# Designing a minibinder for Pseudomonas acireductone dioxygenase

The target, acireductone dioxygenase from Pseudomonas: MSYVAVYSAASPDTPNKVLTHFDDIAATLAEHGVRFERWQPSPIGQGASDAEMIAAYQMHIDALGYEAIEVVRVTGDHPQKAELRAQFLDERCYSEDEVRFFIAGQGLFSLHIGDYVYAVRCEKNDLLVIPAGIKHWFDMGENPHCVALRCFNTAQGLVPLLTGDTIARHFPGLDD

The starting binder: HIRVPPIEIVFGDNPDDPRKVIALMDKRLRKLGYYLAKKKLGPDDGVLIFRPVDPDRADDIVLINLTFRH

Co-folded model of the target and the binder:
């Protein structure tokens, strides 16, 4: 299921609220310029290539207006899953928007905005757009299942700007 | 009086979401030294009461208010 859990940044043990209705998730995130959408699934054949997945969502991708797109695929049989998970667990921001659309699977994006942390569980058919400069981290879980479109403009936009804050280590992950 | 505000959980239309979220919160609060002492579910709302297992913390109750959108 998709949800947003809202925490005080000083109180990682329990959230203040949890919202599972799409309208409530989208409205909560929109207060901070964070875009949350649910796209209609496109028919994609078993074993689809990256190009076929991109083509299936081309109209939505074009409407977003980013210059480049890639498919990100991590599954539980990935031999480097622990290393890939660890790359995203510490707090960072980026010089460009973080744009993810989930074709399959799930992931947890935790957004540190002001005195709050917004833990956003995304799943299949969810789009999340985190504006440039917003501090966040991502957990794909111990046994990941994630097939997602990633949109960006330049290679610089993919370079994490780590904050050096260990805050993310105190908050629940995808499996917590 | 010094009371931690209730946790507010609002569900959408998916009938599986309440079971999943309640199970998630129960698992998490058990790791924090709580147990589910009361579960009351109505058609439009519900309440969960978690109590600490440590009797020296008996006043440290976690209250969860559930709302079911229709």
């Amino acid at each position: 299921m998709s949800y947003v859990a809202v925490y005080s940044a000083a109180s990682p043990d329990t959230p203040n609220k949890v919202l599972t209705h799409f309208d409530d998730i989208a409205a909560t995130l929109a207060e901070h310029g964070v875009r949350f959408e649910r796209w209609q699934p496109s028919p994609i054949g078993q074993g689809a290539s990256d190009a076929e997945m991109i083509a299936a969502y081309q109209m939505h991708i074009d409407a977003l207006g980013y210059e480049a797109i890639e498919v990100v695929r991590v599954t539980g049989d990935h031999p480097q899953k622990a290393e890939l998970r660890a790359q995203f667990l510490d707090e960072r921001c980026y010089s460009e928007d973080e744009v993810r659309f989930f074709i399959a699977g799930q992931g947890l994006f935790s957004l540190h905005i002001g005195d709050y942390v917004y833990a956003v569980r995304c799943e299949k058919n969810d789009l999340l757009v985190i504006p440039a400069g917003i501090k966040h981290w991502f957990d794909m879980g111990e046994n990941p299942h994630c097939v997602a479109l990633r949109c960006f403009n330049t290679a610089q936009g993919l370079v994490p700007l780590l904050t050096g804050d260990t805050i993310a280590r105190h908050f629940p992950g995808l499996d917590d | 009086h010094i009371r931690v505000p209730p946790i507010e959980i609002v569900f959408g239309d998916n009938p599986d979401d309440p079971r999943k979220v309640i199970a998630l919160m129960d698992k998490r609060l058990r790791k924090l030294g709580y147990y589910l002492a009361k579960k009351k579910l109505g058609p439009d709302d519900g309440v969960l009461i978690f109590r600490p297992v440590d009797p020296d913390r008996a006043d440290d109750i976690v209250l969860i208010n559930l709302t079911f959108r229709h």

All structures and binding changes described here are a computational model's predictions, not experimental observations.

## Candidate 1

What happens when the binder changes isoleucine 9 to glutamine, valine 10 to tryptophan and aspartate 13 to threonine?

Result: The calculation strongly disfavors the combination and finds no reliable bound arrangement. In the starting binder, Ile9 rests against target Val18, while Val10 touches target Leu19 and forms backbone hydrogen bonds with target Val18 and Thr20. Added polarity and bulk may disrupt these paired strands, though no substitution is isolated. The starting binder remains the reference, the best design so far.

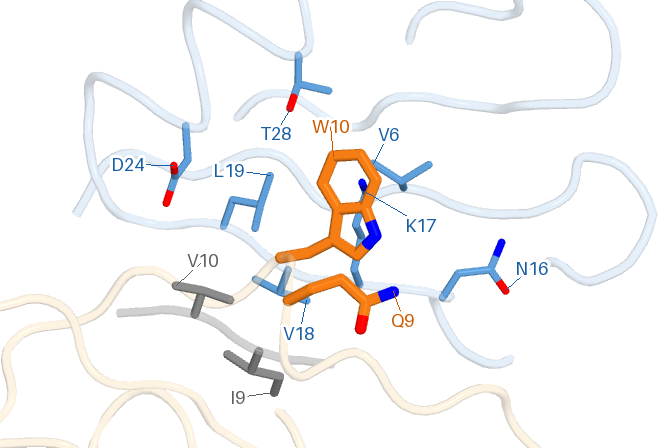
Valine 10 to tryptophan and isoleucine 9 to glutamine are overlaid on the earlier pose, with old side chains gray, new ones orange and target residues, including Val18 and Leu19, blue. These views use one predicted model apiece and draw its polar contacts as dashes; a bond that most other predictions lack is treated as absent in the text.

## Candidate 2

How does the binder fare with valine 4 to isoleucine and valine 10 to isoleucine?

Result: The pair is predicted to be advantageous and becomes the reference. Binder Ile4 reaches target Thr14, where valine made no lasting contact, and Ile10 preserves the strand pairing and the contact with target Leu19. Slightly larger nonpolar side chains may fit more snugly, although binder Arg28 loses its hydrogen bond to the backbone of target Asp176.

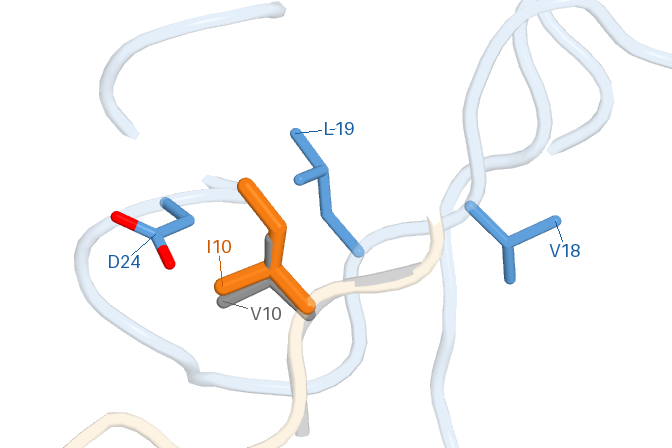
Valine 10 to isoleucine appears beside target Val18, Leu19 and Asp24.

## Candidate 3

What does leucine 29 to lysine do in the binder's helix?

Result: It is predicted to be severely damaging and is dropped. Leu29 only grazes target Thr14, yet the candidate has no dependable docking position. Perhaps the leucine supports the helix's nonpolar packing, which a charge would disturb.

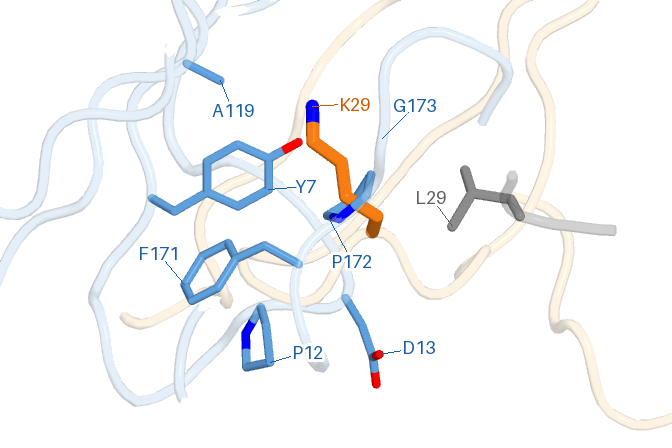
Leucine 29 to lysine is overlaid on the earlier pose near target Tyr7, Asp13 and Pro172.

## Candidate 4

What follows from aspartate 13 to glycine with arginine 69 to glutamine?

Result: The calculation heavily disfavors them, so the reference stands. Binder Arg69 hydrogen-bonds to target His21 and forms salt bridges with target Asp23 and Asp24, whereas neutral glutamine only brushes His21 and Asp24. Lost charge pairing is a plausible cause, but glycine may also loosen the binder's loop.

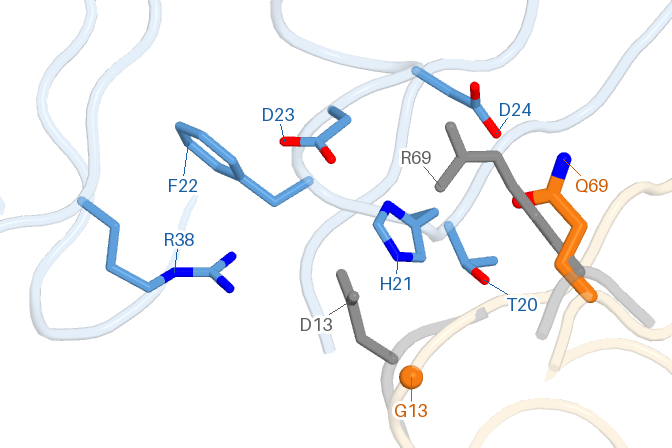
Arginine 69 to glutamine and aspartate 13 to glycine are shown with target His21, Asp23 and Asp24.

## Candidate 5

How does the binder respond to leucine 24 to methionine?

Result: Favored by the calculation, this candidate becomes the reference. Both side chains lie against target Tyr3 from the binder's helix, and flexible methionine may fit the ring better. The contacts alone do not explain the gain: binder Phe11 eases away from target Thr20, and binder Lys27 loses a hydrogen bond to the backbone of target Asp175.

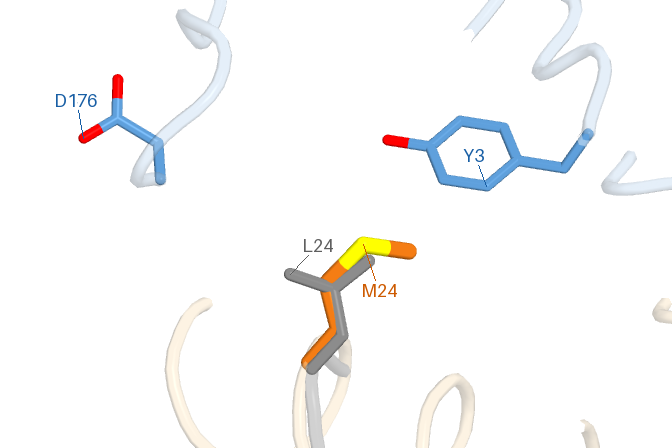
Leucine 24 to methionine is drawn with target Tyr3 and Asp176.

## Candidate 6

What is the effect of isoleucine 49 to valine in the binder's third strand?

Result: It is predicted to be tolerated, with little change, and is not kept. Neither residue steadily touches the target. The Phe11 and Lys27 contacts just lost return, and binder Arg28 meets target Asp176, without evident benefit.

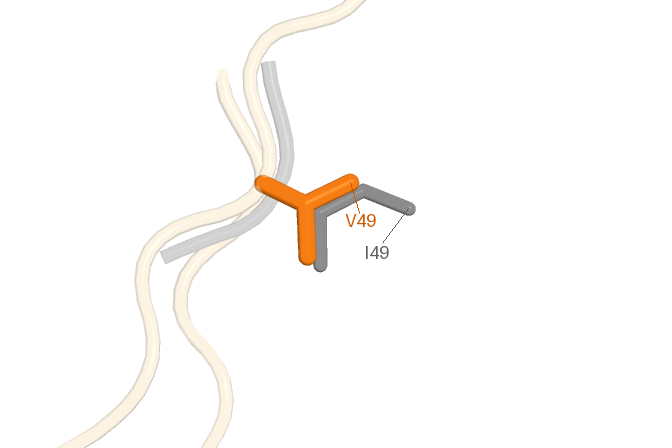
Isoleucine 49 to valine has no target residue close enough to draw.

## Candidate 7

What if isoleucine 49 to valine comes with leucine 63 to asparagine?

Result: The calculation is essentially indifferent, and the reference stays. Both binder positions lack lasting target contacts before and after. The binder's Phe11 and Lys27 contacts return again, suggesting that they count for little by themselves.

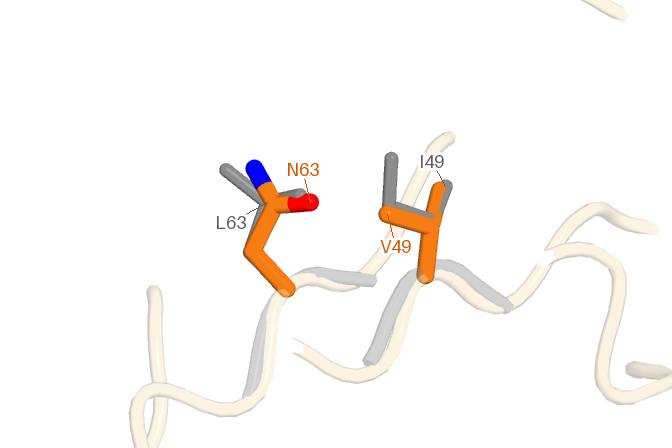
Isoleucine 49 to valine and leucine 63 to asparagine appear with no target residue nearby.

## Candidate 8

How do glycine 12 to leucine, aspartate 13 to glutamine and leucine 32 to phenylalanine fare together?

Result: They are predicted to be highly damaging, yield no credible complex and are discarded. In the reference, the backbone of binder Gly12 hydrogen-bonds to target Thr20, and binder Leu32 leans on target Asp13. Larger side chains could crowd either site, though their effects cannot be separated.

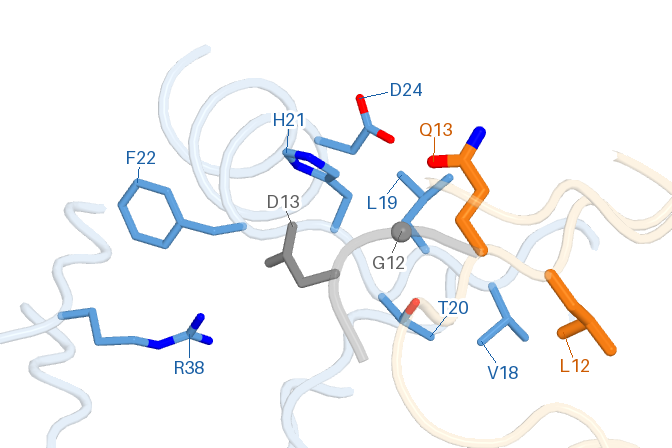
Glycine 12 to leucine and aspartate 13 to glutamine are overlaid on the earlier pose near target Thr20 and His21.

## Candidate 9

What comes of aspartate 13 to arginine plus arginine 28 to tyrosine?

Result: The pair is strongly disfavored by the calculation and set aside, with no trustworthy placement on the target. Binder Arg28 normally hydrogen-bonds to target Tyr7 and lies against target Pro172. A rigid tyrosine may be unable to do both, although the charge reversal at binder position 13 could also contribute.

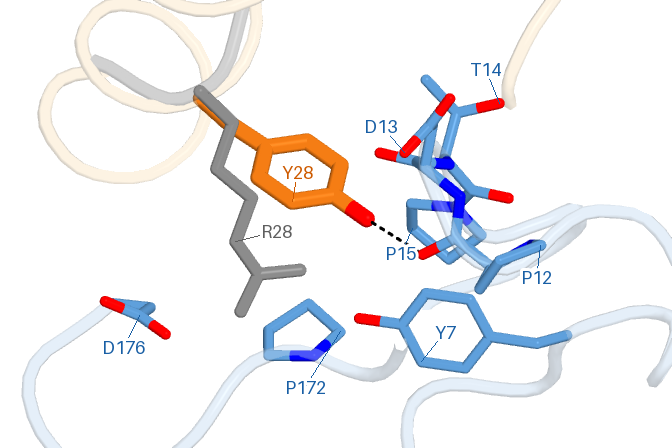
Arginine 28 to tyrosine is shown among target Tyr7, Pro172 and Asp176.

## Candidate 10

What about isoleucine 4 to arginine, isoleucine 7 to alanine and leucine 32 to alanine?

Result: This set is predicted to be very damaging, leaving the reference in place. Both binder isoleucines nestle against target Thr14. Arg4 merely skims it, Ala7 only brushes target Pro15 and Asn16, and Ala32 loses the contact with target Asp13. This target loop seems to need substantial nonpolar partners.

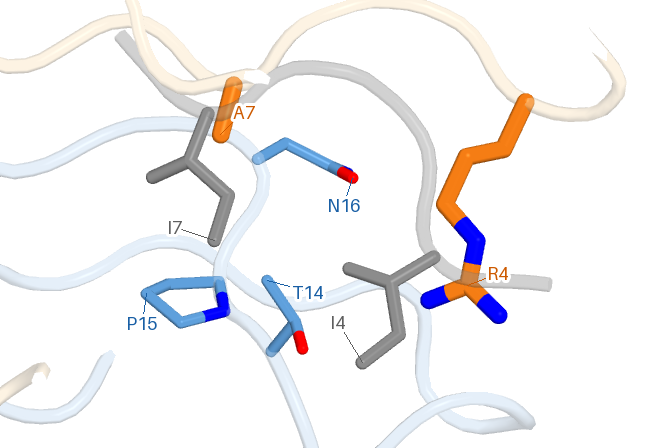
Isoleucine 7 to alanine and isoleucine 4 to arginine appear beside target Thr14, Pro15 and Asn16.

## Candidate 11

Where do phenylalanine 11 to glutamine and lysine 27 to serine lead?

Result: The calculation disfavors them by a wide margin, and neither is kept. Binder position 11 grazes target Thr20 either way, and Ser27 gives up only a faint contact with target Asp175. Binder Arg28 and Lys31 even gain interactions, so contacts do not explain the loss. Phenylalanine may instead help stabilize the binder's own fold.

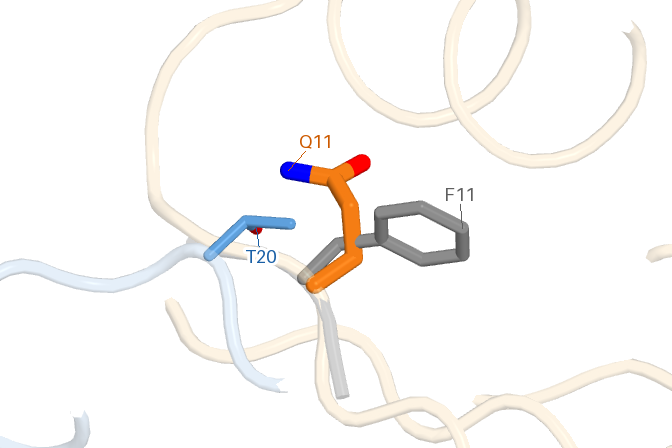
Phenylalanine 11 to glutamine is drawn next to target Thr20.

## Candidate 12

How does the binder take isoleucine 4 to threonine, aspartate 13 to glycine and lysine 39 to glutamate?

Result: Together they are predicted to be severely damaging, and the reference holds. Binder Thr4 loses isoleucine's contact with target Thr14, Gly13 may slacken its loop, and position 39 stays off the interface. Contacts gained elsewhere, including binder Ile7 with target Pro15, do not compensate.

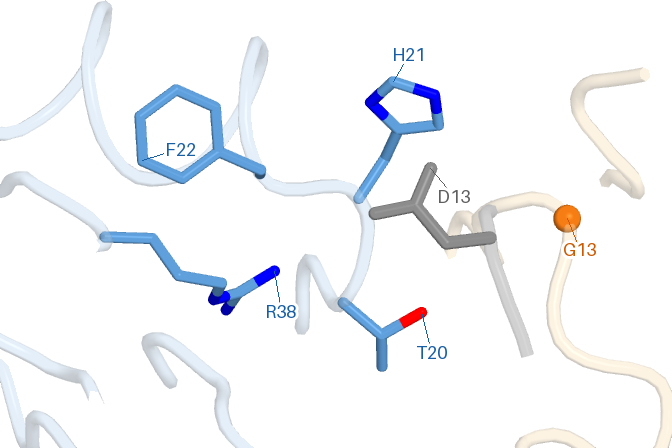
Aspartate 13 to glycine is shown near target Thr20, His21 and Phe22.

## Candidate 13

What does isoleucine 2 to valine do?

Result: The calculation treats it as neutral, and it is not carried forward. Neither side chain at this binder loop position engages the target consistently, so trimming a carbon probably costs little.

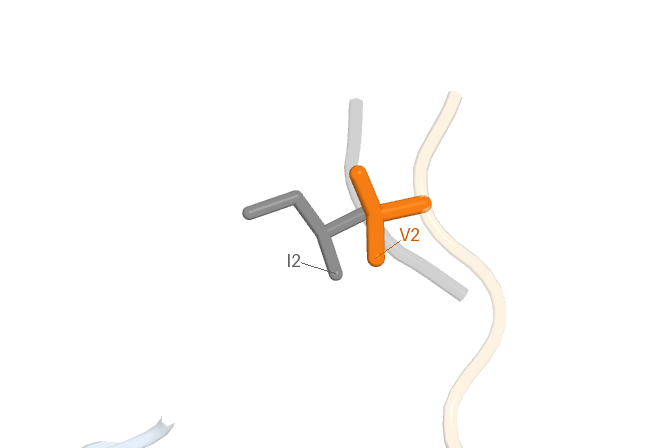
Isoleucine 2 to valine appears without any neighboring target residue.

## Candidate 14

What happens with aspartate 13 to proline, leucine 63 to asparagine and asparagine 65 to proline?

Result: The calculation favors the trio, and all three enter the reference. Binder Pro13 settles against target His21, which aspartate hardly reached, and its ring may also stiffen the loop. Binder Glu8 gains contact with target Lys17, and binder Lys27 regains its hydrogen bond to target Asp175. Binder positions 63 and 65 stay off the interface, making Pro13 a likely but unproven source of the gain.

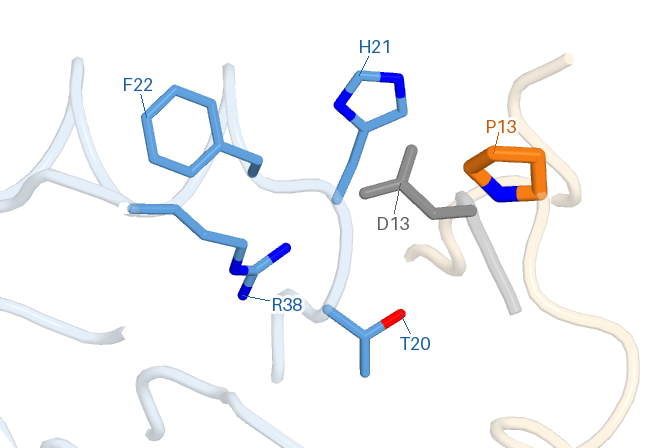
Aspartate 13 to proline is shown near target Thr20, His21 and Phe22.

## Candidate 15

How does isoleucine 9 to lysine affect the binder?

Result: Predicted to be highly damaging, it gives no reliable bound arrangement and is dropped. Binder Ile9 covers target Val18, a nonpolar surface that probably suits a charged side chain poorly. Candidate 1, with polar glutamine here, fits the same reading.

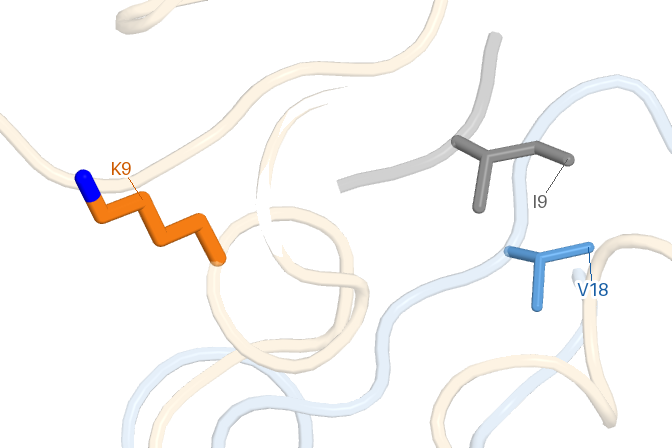
Isoleucine 9 to lysine is overlaid on the earlier pose beside target Val18.

## Candidate 16

What is the outcome of glycine 12 to glutamine?

Result: The calculation strongly disfavors it and cannot place the binder with confidence, so glycine stays. Binder Gly12 bonds to target Thr20 through its backbone, an approach that may need glycine's small size or unusual backbone angles. Leucine in candidate 8 is consistent with this.

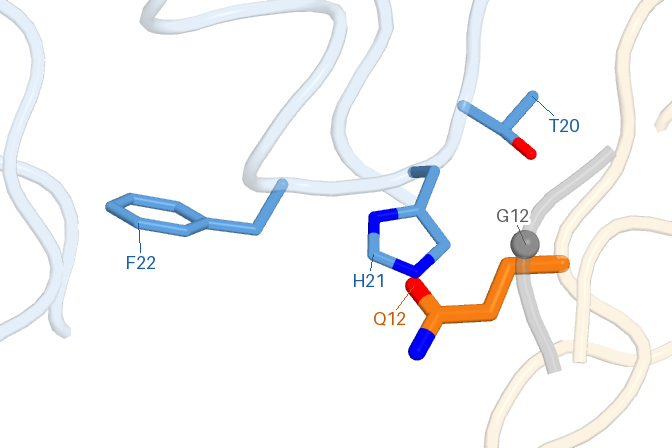
Glycine 12 to glutamine is overlaid on the earlier pose by target Thr20, His21 and Phe22.

## Candidate 17

What does lysine 20 to alanine do in the binder's helix?

Result: The substitution is predicted to be tolerated but brings no clear gain, and it is not adopted. Alanine still touches target Met1, suggesting that lysine's length and charge are dispensable here.

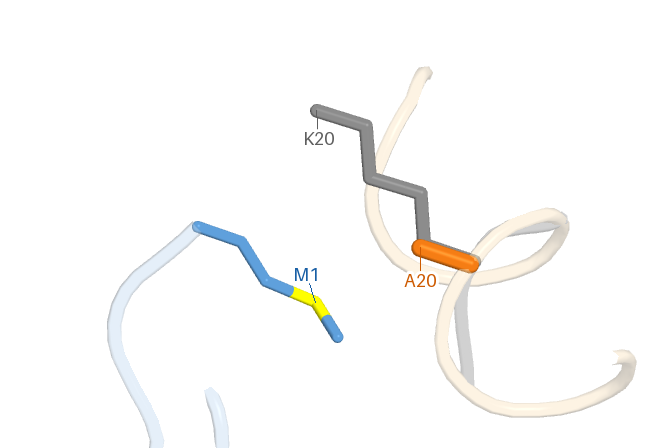
Lysine 20 to alanine is drawn with target Met1.

## What the target wants from a binder

The best design overall is candidate 14: HIRIPPIEIIFGPNPDDPRKVIAMMDKRLRKLGYYLAKKKLGPDDGVLIFRPVDPDRADDIVNIPLTFRH

Strongly favored over the start by the calculation, it has a confidently modelled interface and carries the new residues Ile4, Ile10, Pro13, Met24, Asn63 and Pro65.

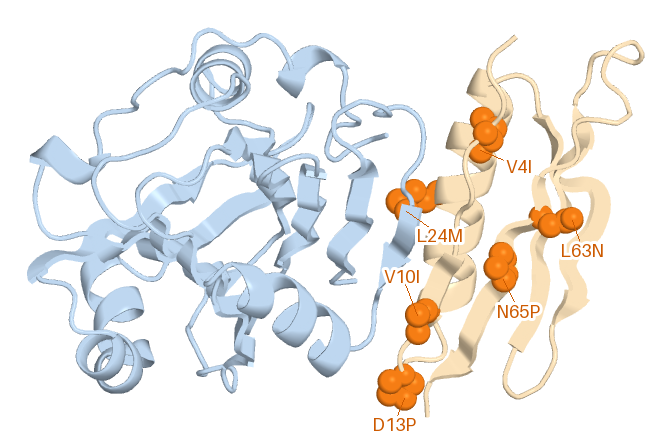
The final complex shows the target in pale blue and the binder in pale orange, with side chains that differ from the start as orange spheres.

The predictions favor a binder strand whose backbone, at positions 8 and 10, pairs with target Asn16, Val18 and Thr20, while nonpolar Ile9 and Ile10 cover target Val18 and Leu19. The next binder loop does best with glycine at 12 and, apparently, proline at 13 against target His21.

Around this strand, they favor sizeable nonpolar binder residues: Ile4 and Ile7 on target Thr14, Met24 on target Tyr3, and Leu32 on target Asp13. The favored designs also keep binder Arg28 at target Tyr7 and Pro172, and binder Arg69 at acidic target Asp24.

The clearest things to avoid in the binder are lysine at 9 or 29 and glutamine at 12, each strongly disfavored alone. Replacing Phe11 or either of those arginines, putting tryptophan at 10, or stripping nonpolar bulk from 4, 7 and 32 also looks risky, though those predictions come only from combined substitutions.